Student: One leucine on a strand of the target has binder side chains gathered all around it. What does that site want? The target is a predicted phage recombinase of the RecA/RadA family, from bacteria, and the design is a 79-residue minibinder.

Target sequence: MAQNYIQPGNVIPIVAPAGGYVTEQVVKSGSIVGIALGSAPQDSICEVALEGVWQVAKATGAAWVPGDKLYWDAAALNFTKTATSNTAAGYAFASAATGDTTGQILLRQIA

Starting binder: SEVERFEAFLRRNGVSELQVMNVLAMSVSPEEFAARIYRILEKQGVSDEAARRAYSDEDLARIRRVMRRRYSHKYGHAF

Predicted complex (target, then binder):
């Protein structure tokens, strides 16, 4: 084992801000986008998943096909293919129709 | 019920339950909840005037209280 190894990094601790986190909430911390695995009040540590396939809120107006790059829209609180002002979060795992309001994301921490 | 009608209104305008759960989780006050709902509806093509006419700030505050209880039960944690 490499001596500089600490942890796998697929789930990380994030200190919850004012308002706390709730389970299944999408968490944005800087450029990180993940999903809270539990509830945490303000100033408590929340375990946040950074990988996996998740059912999430989808912006209407564009279809998804597997591999489309997806961004978290922190104003609308859903995922979109529009990059501008949004945070890269992963890729579409499955197709979704233009009018669908949910879809499946493969979470990946990307630039 | 008022909440059920509100949820149906949101669905007709392209706002899913998951998006509403995100709004509940992110909003620390009735004012923030209402502001986020109006902004989301505007992006979906419901003018601010039409949205406020359908659901006033006071309506949304009342709706939020009920939704927080119902969603807390459904998701197994306090909103």
């Amino acid at each position: 084992m490499a001596q500089n190894y600490i942890q796998p990094g697929n789930v990380i601790p994030i200190v919850a801000p004012a308002g706390g986190y709730v389970t299944e909430q999408v968490v944005k911390s800087g450029s990180i986008v993940g999903i809270a695995l539990g509830s945490a009040p303000q100033d408590s540590i929340c375990e946040v998943a950074l990988e996996g396939v998740w059912q999430v809120a989808k912006a209407t107006g564009a279809a998804w096909v597997p591999g489309d790059k997806l961004y978290w829209d922190a104003a609308a609180l859903n995922f979109t293919k529009t990059a501008t002002s949004n945070t890269a979060a992963g890729y579409a795992f499955a197709s979704a129709a233009t009018g669908d309001t949910t879809g499946q994301i493969l979470l990946r921490q990307i630039a | 019920s008022e909440v059920e009608r509100f949820e149906a209104f949101l669905r007709r305008n392209g706002v899913s339950e998951l998006q509403v759960m995100n709004v509940l989780a992110m909003s620390v006050s009735p004012e923030e909840f209402a502001a986020r709902i109006y902004r989301i509806l505007e992006k979906q093509g419901v003018s601010d005037e039409a949205a406020r006419r359908a659901y006033s700030d006071e309506d949304l505050a009342r709706i939020r209280r009920v939704m927080r209880r119902r969603y807390s039960h459904k998701y197994g944690h306090a909103f």

Tutor: That is target Leu77, met by binder Asn22, Val23 and Met26 from helix 2 and Arg36 from helix 3. Every structure and outcome here comes from a computer model's assessment of the interface, with nothing measured in a lab.

Student: The first round makes the binder replacement p.Leu18Met, in helix 2. What happens?

Tutor: It is predicted to impair binding, so the starting design remains the baseline. Leucine rests against target Gln55, Val56 and Ala57. Methionine keeps those contacts and reaches target Thr102, which suggests that leucine's branched shape matters more than extra reach.

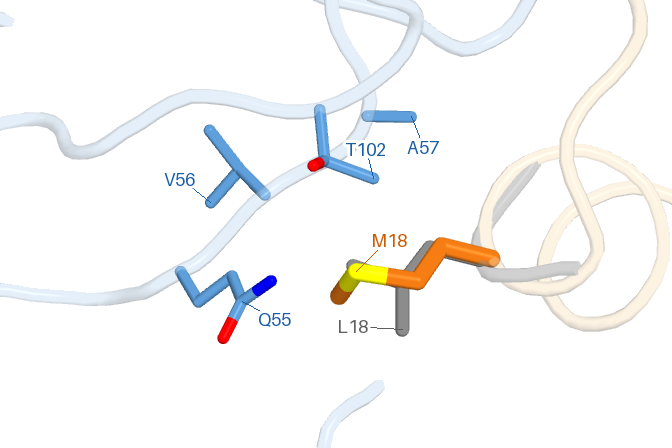
Binder p.Leu18Met, with the old side chain gray, the new one orange, and target Gln55, Val56, Ala57 and Thr102 blue. Throughout, dashed lines are the polar contacts of just the one model drawn; a bond that most other predictions lack is treated as absent in the text.

Student: What about p.Arg39Tyr, in helix 3?

Tutor: Predicted affinity rises, and Tyr39 joins the baseline. Arginine only grazes target Ala75, whereas tyrosine lies against Ala75 and Ala76. A flat ring probably covers these small nonpolar residues better than a flexible, charged chain.

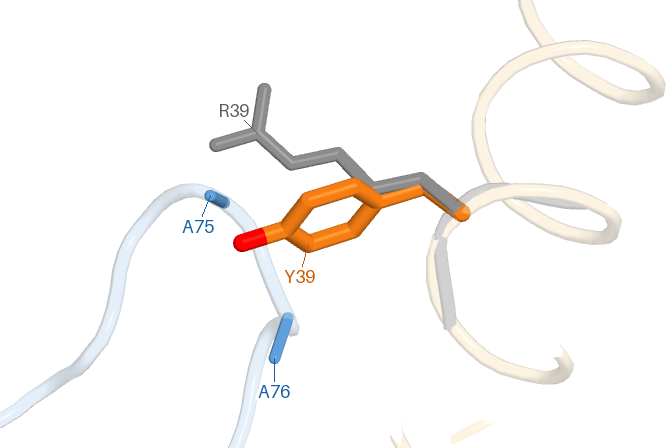
Binder p.Arg39Tyr beside target Ala75 and Ala76.

Student: And p.Leu18Gln?

Tutor: It is expected to hurt badly. The model cannot place this binder reliably, so there are no new contacts to read. A polar amide may be costly to bury where leucine meets target Val56 and Ala57.

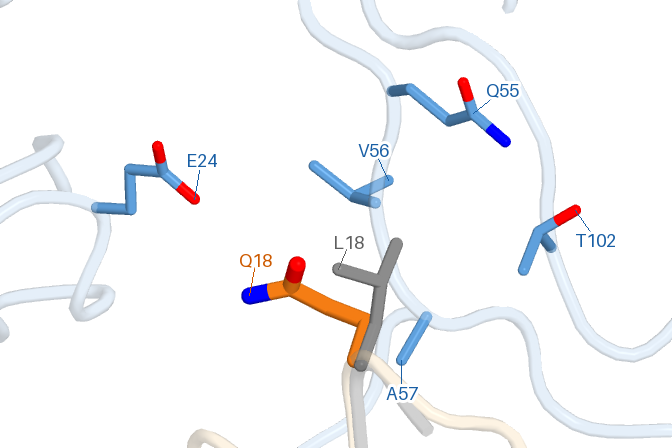
Binder p.Leu18Gln laid onto the earlier pose, near target Gln55, Val56 and Ala57.

Student: How does p.Tyr75Asp, in helix 5, fare?

Tutor: Predicted affinity is about the same, and the baseline keeps tyrosine. Its contact with target Glu24 goes, and aspartate merely brushes target Thr23 and Ser39, while binder Gln19 picks up target Ala57. The ring seems dispensable.

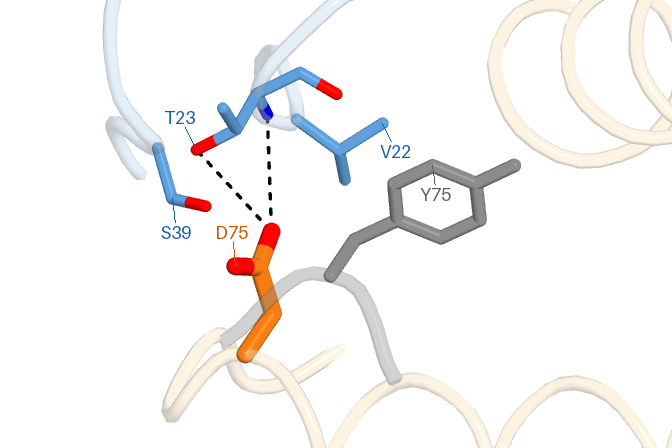
Binder p.Tyr75Asp near target Val22, Thr23 and Ser39, with the old binder laid onto the new pose.

Student: The next round pairs p.Ser16Tyr, in a loop, with p.Asn22Leu.

Tutor: The modelled interface deteriorates sharply, leaving no trustworthy pose. In the baseline, binder Ser16 hydrogen-bonds to the backbone of target Thr101, and binder Asn22 to that of target Leu77. Leucine's side chain cannot make such a bond, and tyrosine may crowd the loop; either could be responsible.

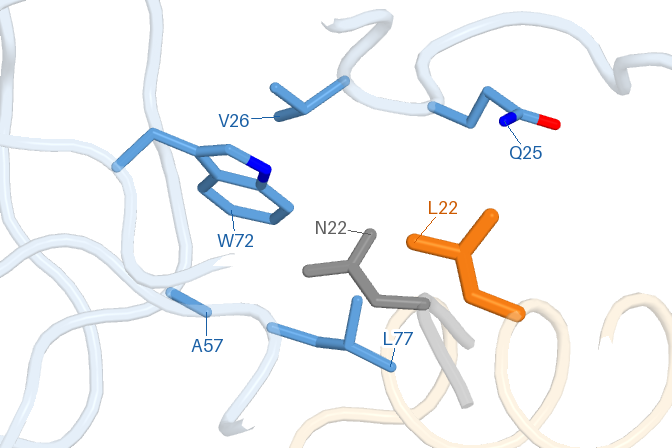
Binder p.Asn22Leu among target Gln25, Val26, Trp72 and Leu77.

Student: What about p.Asn22Met with p.Arg36Glu?

Tutor: The pair is predicted to diminish binding greatly, and the binder's placement becomes uncertain. Both original residues touch target Leu77 and bond to target backbone, Asn22 at Leu77 and Arg36 at Ala74. Neither new side chain can donate a hydrogen bond, a plausible cause, though their effects cannot be separated.

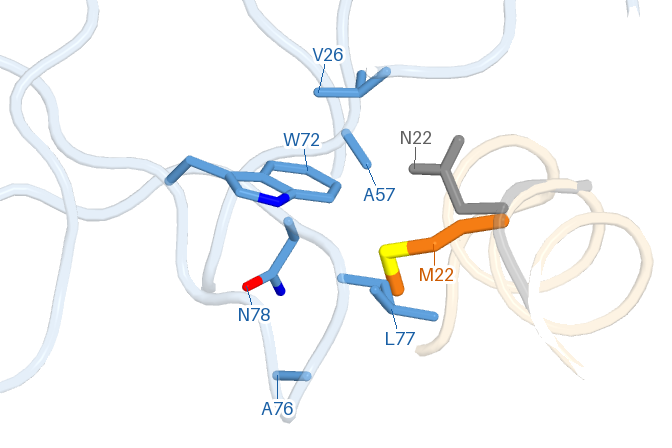
Binder p.Asn22Met laid onto the earlier pose, near target Val26, Trp72 and Leu77.

Student: And p.Gln19Tyr, in helix 2?

Tutor: Predicted affinity falls steeply, with no dependable pose. Glutamine hydrogen-bonds to the backbone of target Ala76 and leans on Asn78. A bulky, rigid ring probably cannot reproduce that arrangement.

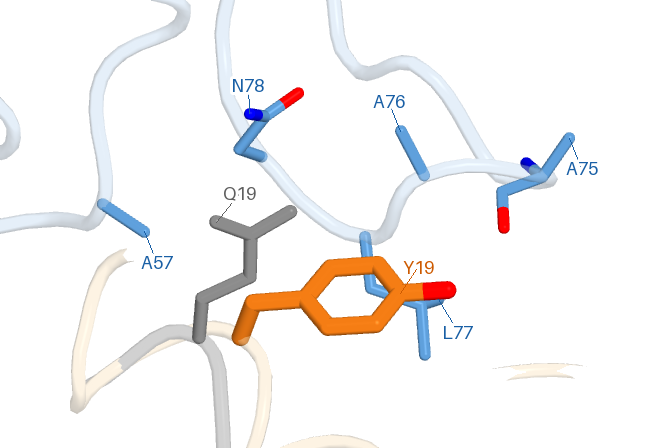
Binder p.Gln19Tyr laid onto the earlier pose, near target Ala76, Leu77 and Asn78.

Student: What comes of p.Ala25Ser in helix 2 with p.Gln44Arg in helix 3?

Tutor: Together they are expected to hurt a great deal. Serine turns alanine's packing against target Gln25 into a hydrogen bond, but arginine loses glutamine's bond to target Thr60 and hardly meets it. Binder Val28 gains target Ala18, while binder Tyr75 loses target Glu24. The new bond apparently does not compensate, but neither replacement can be singled out.

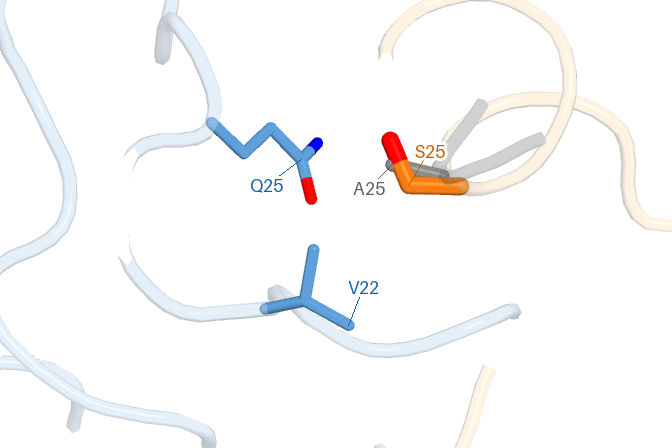
Binder p.Ala25Ser beside target Val22 and Gln25.

Student: How about p.Val15Leu, in a loop, with p.Leu18Val?

Tutor: They are predicted to impair binding severely, and the model settles on no clear pose. Valine at binder position 18 may be too short to reach the target strand. Binder Val15 only skims target Thr101, but enlarging it could also contribute.

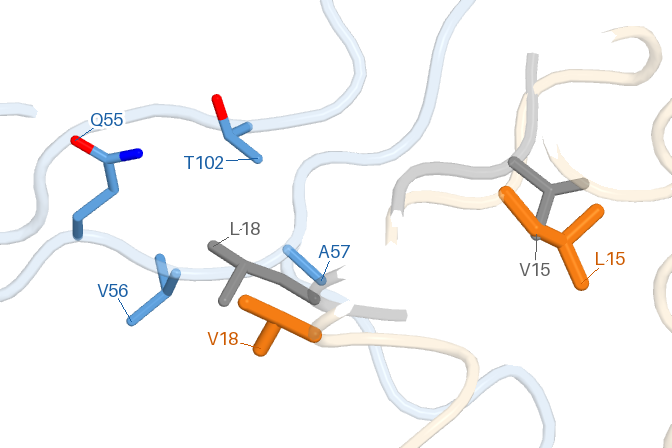
Binder p.Leu18Val and p.Val15Leu with target Gln55, Val56, Ala57 and Thr102.

Student: Next come p.Gly14Arg, in that loop, and p.Ile63Leu, in helix 5.

Tutor: The modelled interface improves, and both enter the baseline. Glycine scarcely reaches target Thr60 and Thr101, whereas arginine lies against both, and binder Leu18 gains target Thr102. Binder position 63 has no steady target contact before or after, so arginine's added surface is the likelier explanation, though this round does not isolate it.

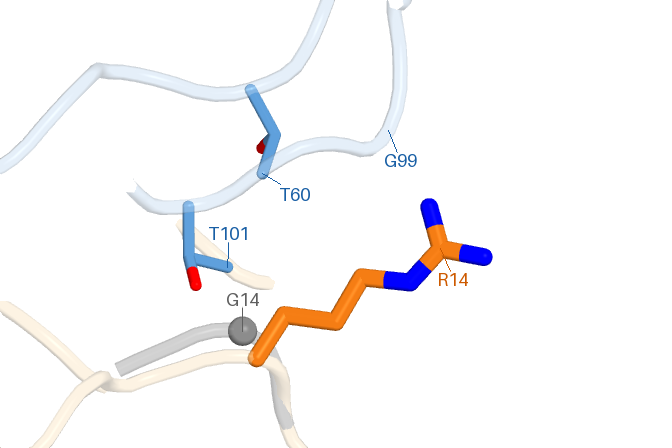
Binder p.Gly14Arg near target Thr60, Gly99 and Thr101.

Student: What does p.Ser16Thr do?

Tutor: Predicted affinity falls a long way. Serine sits against target Thr101, and with threonine the binder has no reliable placement. The hydroxyl survives, so the added methyl may crowd a tight spot or strain the loop.

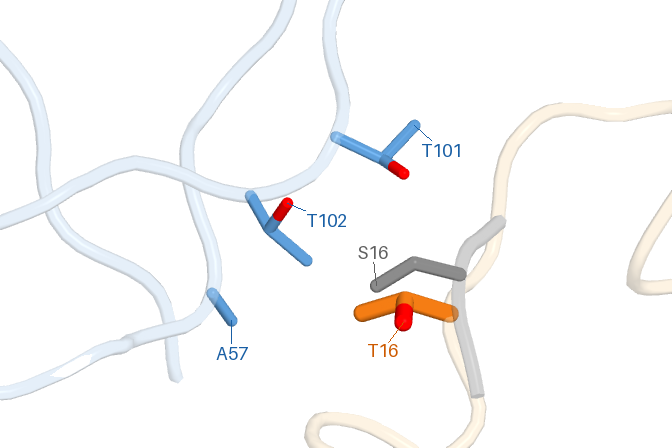
Binder p.Ser16Thr near target Ala57, Thr101 and Thr102.

Student: And p.Arg14Thr with p.Ile40Lys, in helix 3?

Tutor: That combination is predicted to diminish binding drastically, leaving the pose unresolved. Threonine may fall short of target Thr60 and Thr101, while lysine puts a charge where isoleucine covers nonpolar target Ala76. Either or both could matter.

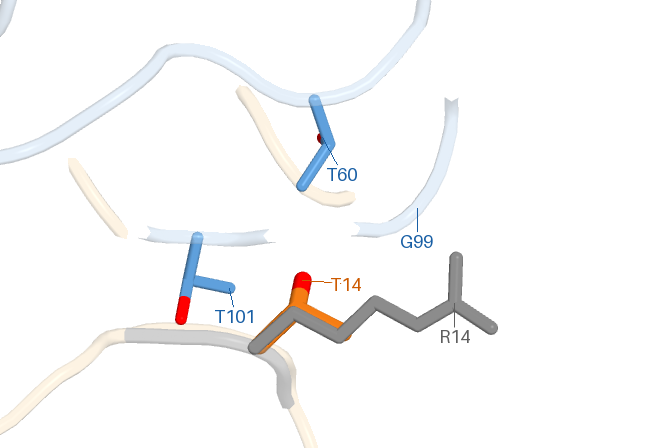
Binder p.Arg14Thr laid onto the earlier pose, near target Thr60, Gly99 and Thr101.

Student: What about p.Ala50Glu in helix 4 with p.His77Lys in the binder's tail?

Tutor: They are predicted to boost binding, and both are carried forward. Lysine keeps histidine's packing against target Val22 and Thr23, loses the bond to Thr23's backbone, and adds packing and a salt bridge with target Glu24. Binder Ala25 gains target Val22 as binder Met21 leaves Glu24. The charge pairing plausibly helps, although binder Glu50, without steady target contact, could act indirectly.

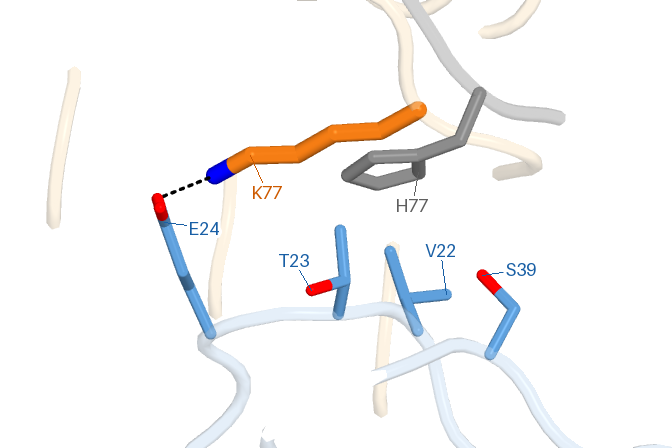
Binder p.His77Lys near target Val22, Thr23, Glu24 and Ser39.

Student: How does p.Tyr39Trp with p.Lys77Thr fare?

Tutor: The modelled interface deteriorates greatly. Tryptophan still covers target Ala75 and Ala76. Threonine keeps target Thr23 and bonds to Ser39, but gives up Val22 and the Glu24 salt bridge. Among other shifts, binder Lys43 loses its bridge to target Asp73. Lost charge pairs may outweigh new packing by binder Met21 and Asn22, but the blame cannot be divided.

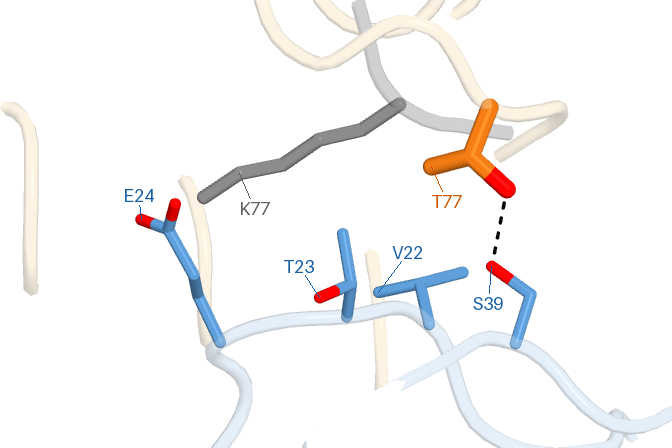
Binder p.Lys77Thr near target Val22, Thr23, Glu24 and Ser39.

Student: And p.Asn22Gln with p.Lys77Arg?

Tutor: Predicted affinity holds roughly level, so the baseline stands. Glutamine trades the backbone bond at target Leu77 for bonds to the backbone of Glu24 and Val26, and nestles against target Gln25, Val26, Trp72 and Leu77. Arginine preserves the Glu24 salt bridge. Keeping an amide and a positive charge seems to be tolerated, though the extra contacts bring no evident gain.

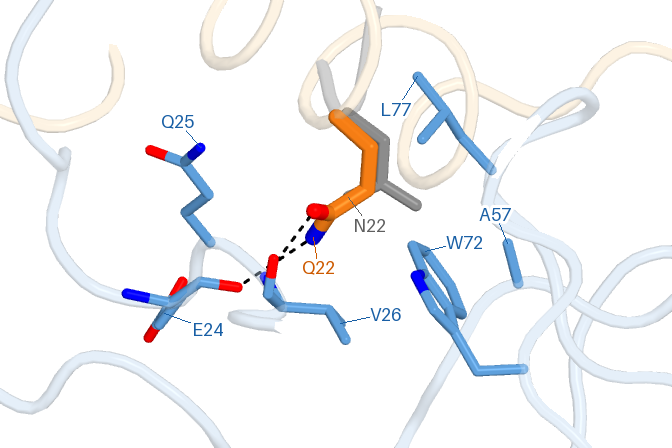
Binder p.Asn22Gln among target Glu24, Gln25, Val26, Trp72 and Leu77.

Student: What of p.Val28Ile, in the loop after helix 2?

Tutor: The modelled interface is essentially unchanged, and valine stays. Both side chains only brush target Ala18 and Gly19, so the extra carbon probably has little to cover.

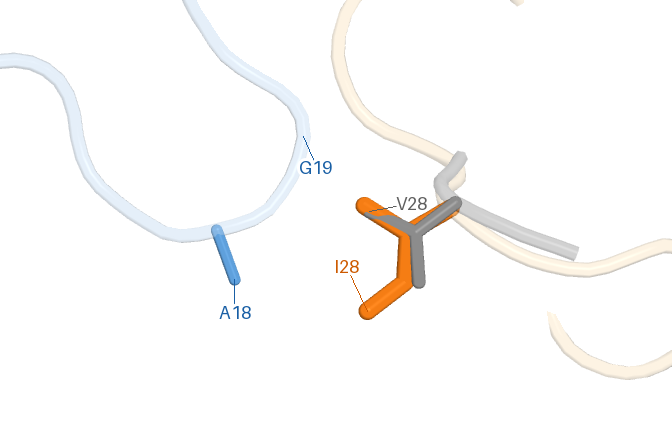
Binder p.Val28Ile beside target Ala18 and Gly19.

Student: And p.Leu18Arg?

Tutor: It is expected to hurt severely. Arginine forms a salt bridge with target Glu24 and still touches Val56 and Ala57, but loses Gln55. The bridge probably cannot repay the cost of bringing a charge onto this largely nonpolar patch.

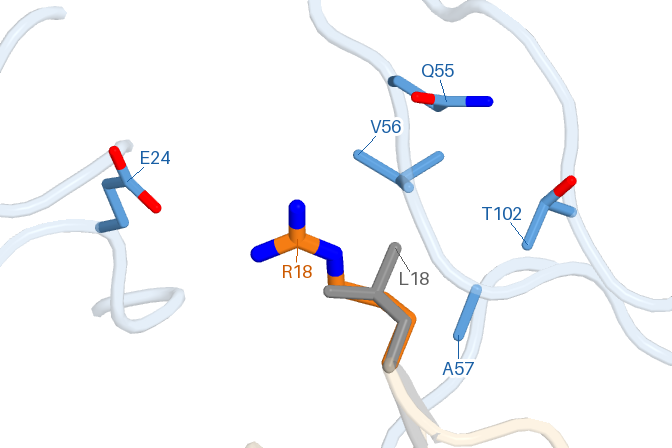
Binder p.Leu18Arg near target Glu24, Gln55, Val56 and Ala57.

Student: What happens with p.Tyr39Phe and p.Phe79Ala, at the binder's C-terminus?

Tutor: Predicted affinity falls sharply. Phenylalanine at binder position 39 retains target Ala75 and Ala76, but Ala79 loses the old ring's contact with target Val22. Binder Ala25 and Lys77 also leave that valine, and Lys77 leaves target Thr23. This suggests Phe79 anchors the tail, though tyrosine's missing hydroxyl may count too.

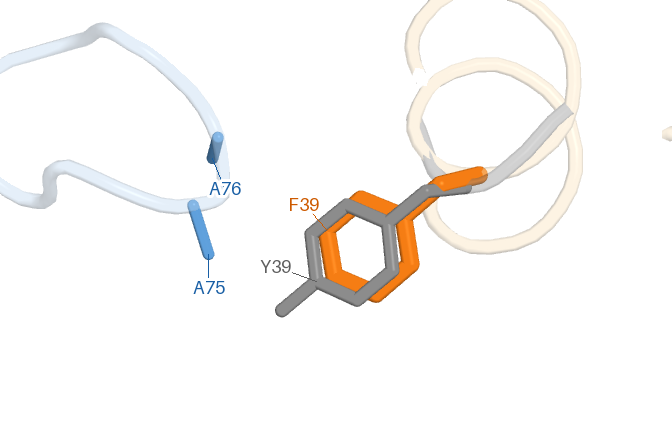
Binder p.Tyr39Phe beside target Ala75 and Ala76.

Student: And p.Leu18His with p.Tyr39Lys?

Tutor: These are predicted to impair binding heavily. Histidine touches target Ala57 and Thr102 but gives up Gln55 and Val56, while lysine just grazes target Ala75. Binder Arg36 loses its backbone bonds and its hold on target Leu77, despite gains by binder Lys43 and Lys77. Poorer nonpolar packing at both replaced positions is a reasonable reading.

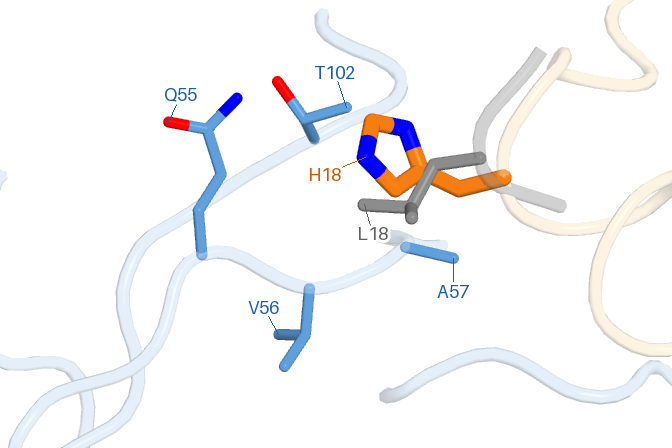
Binder p.Leu18His near target Gln55, Val56, Ala57 and Thr102.

Student: Which design comes out best overall?

Tutor: The one carrying p.Gly14Arg, p.Arg39Tyr, p.Ala50Glu, p.Ile63Leu and p.His77Lys. Its predicted binding is far better than the starting design's, and its interface is confidently modelled, with binder Arg14 here hydrogen-bonding to the backbone of target Gly99.

Final binder: SEVERFEAFLRRNRVSELQVMNVLAMSVSPEEFAARIYYILEKQGVSDEEARRAYSDEDLARLRRVMRRRYSHKYGKAF

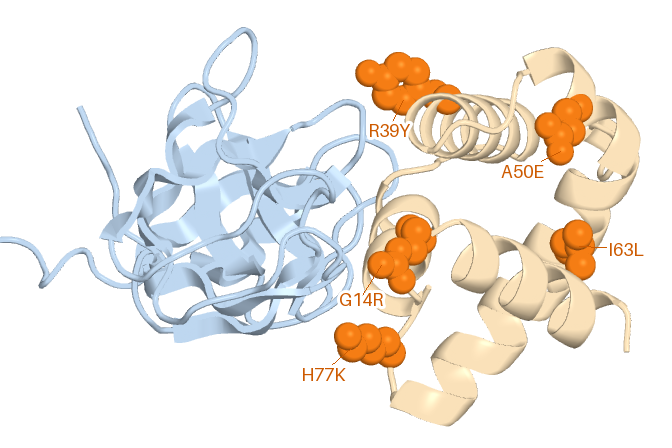
The whole final complex, with the target pale blue, the binder pale orange, and side chains that differ from the start as orange spheres.

Student: So what does this target want from a binder?

Tutor: The predictions favor well-fitted nonpolar contacts: binder Leu18 on target Gln55 to Ala57, binder Val23 and Met26 around target Leu77, binder Tyr39 and Ile40 over the neighboring alanines, and probably binder Phe79 on target Val22. They also favor hydrogen-bond donors to target backbone, with amides at binder positions 19 and 22 and arginine at 36. Around these, the preferred binder has a small Ser16, a long Arg14, Gln44 facing target Thr60, and positive charges at 43 and 77 facing target Asp73 and Glu24.

They argue against exchanging Leu18 for something polar, charged or more flexible, enlarging Ser16, or putting a ring at binder position 19. They also caution against removing those donors, the tail's positive charge or its aromatic end, though that advice rests largely on paired replacements and is less certain.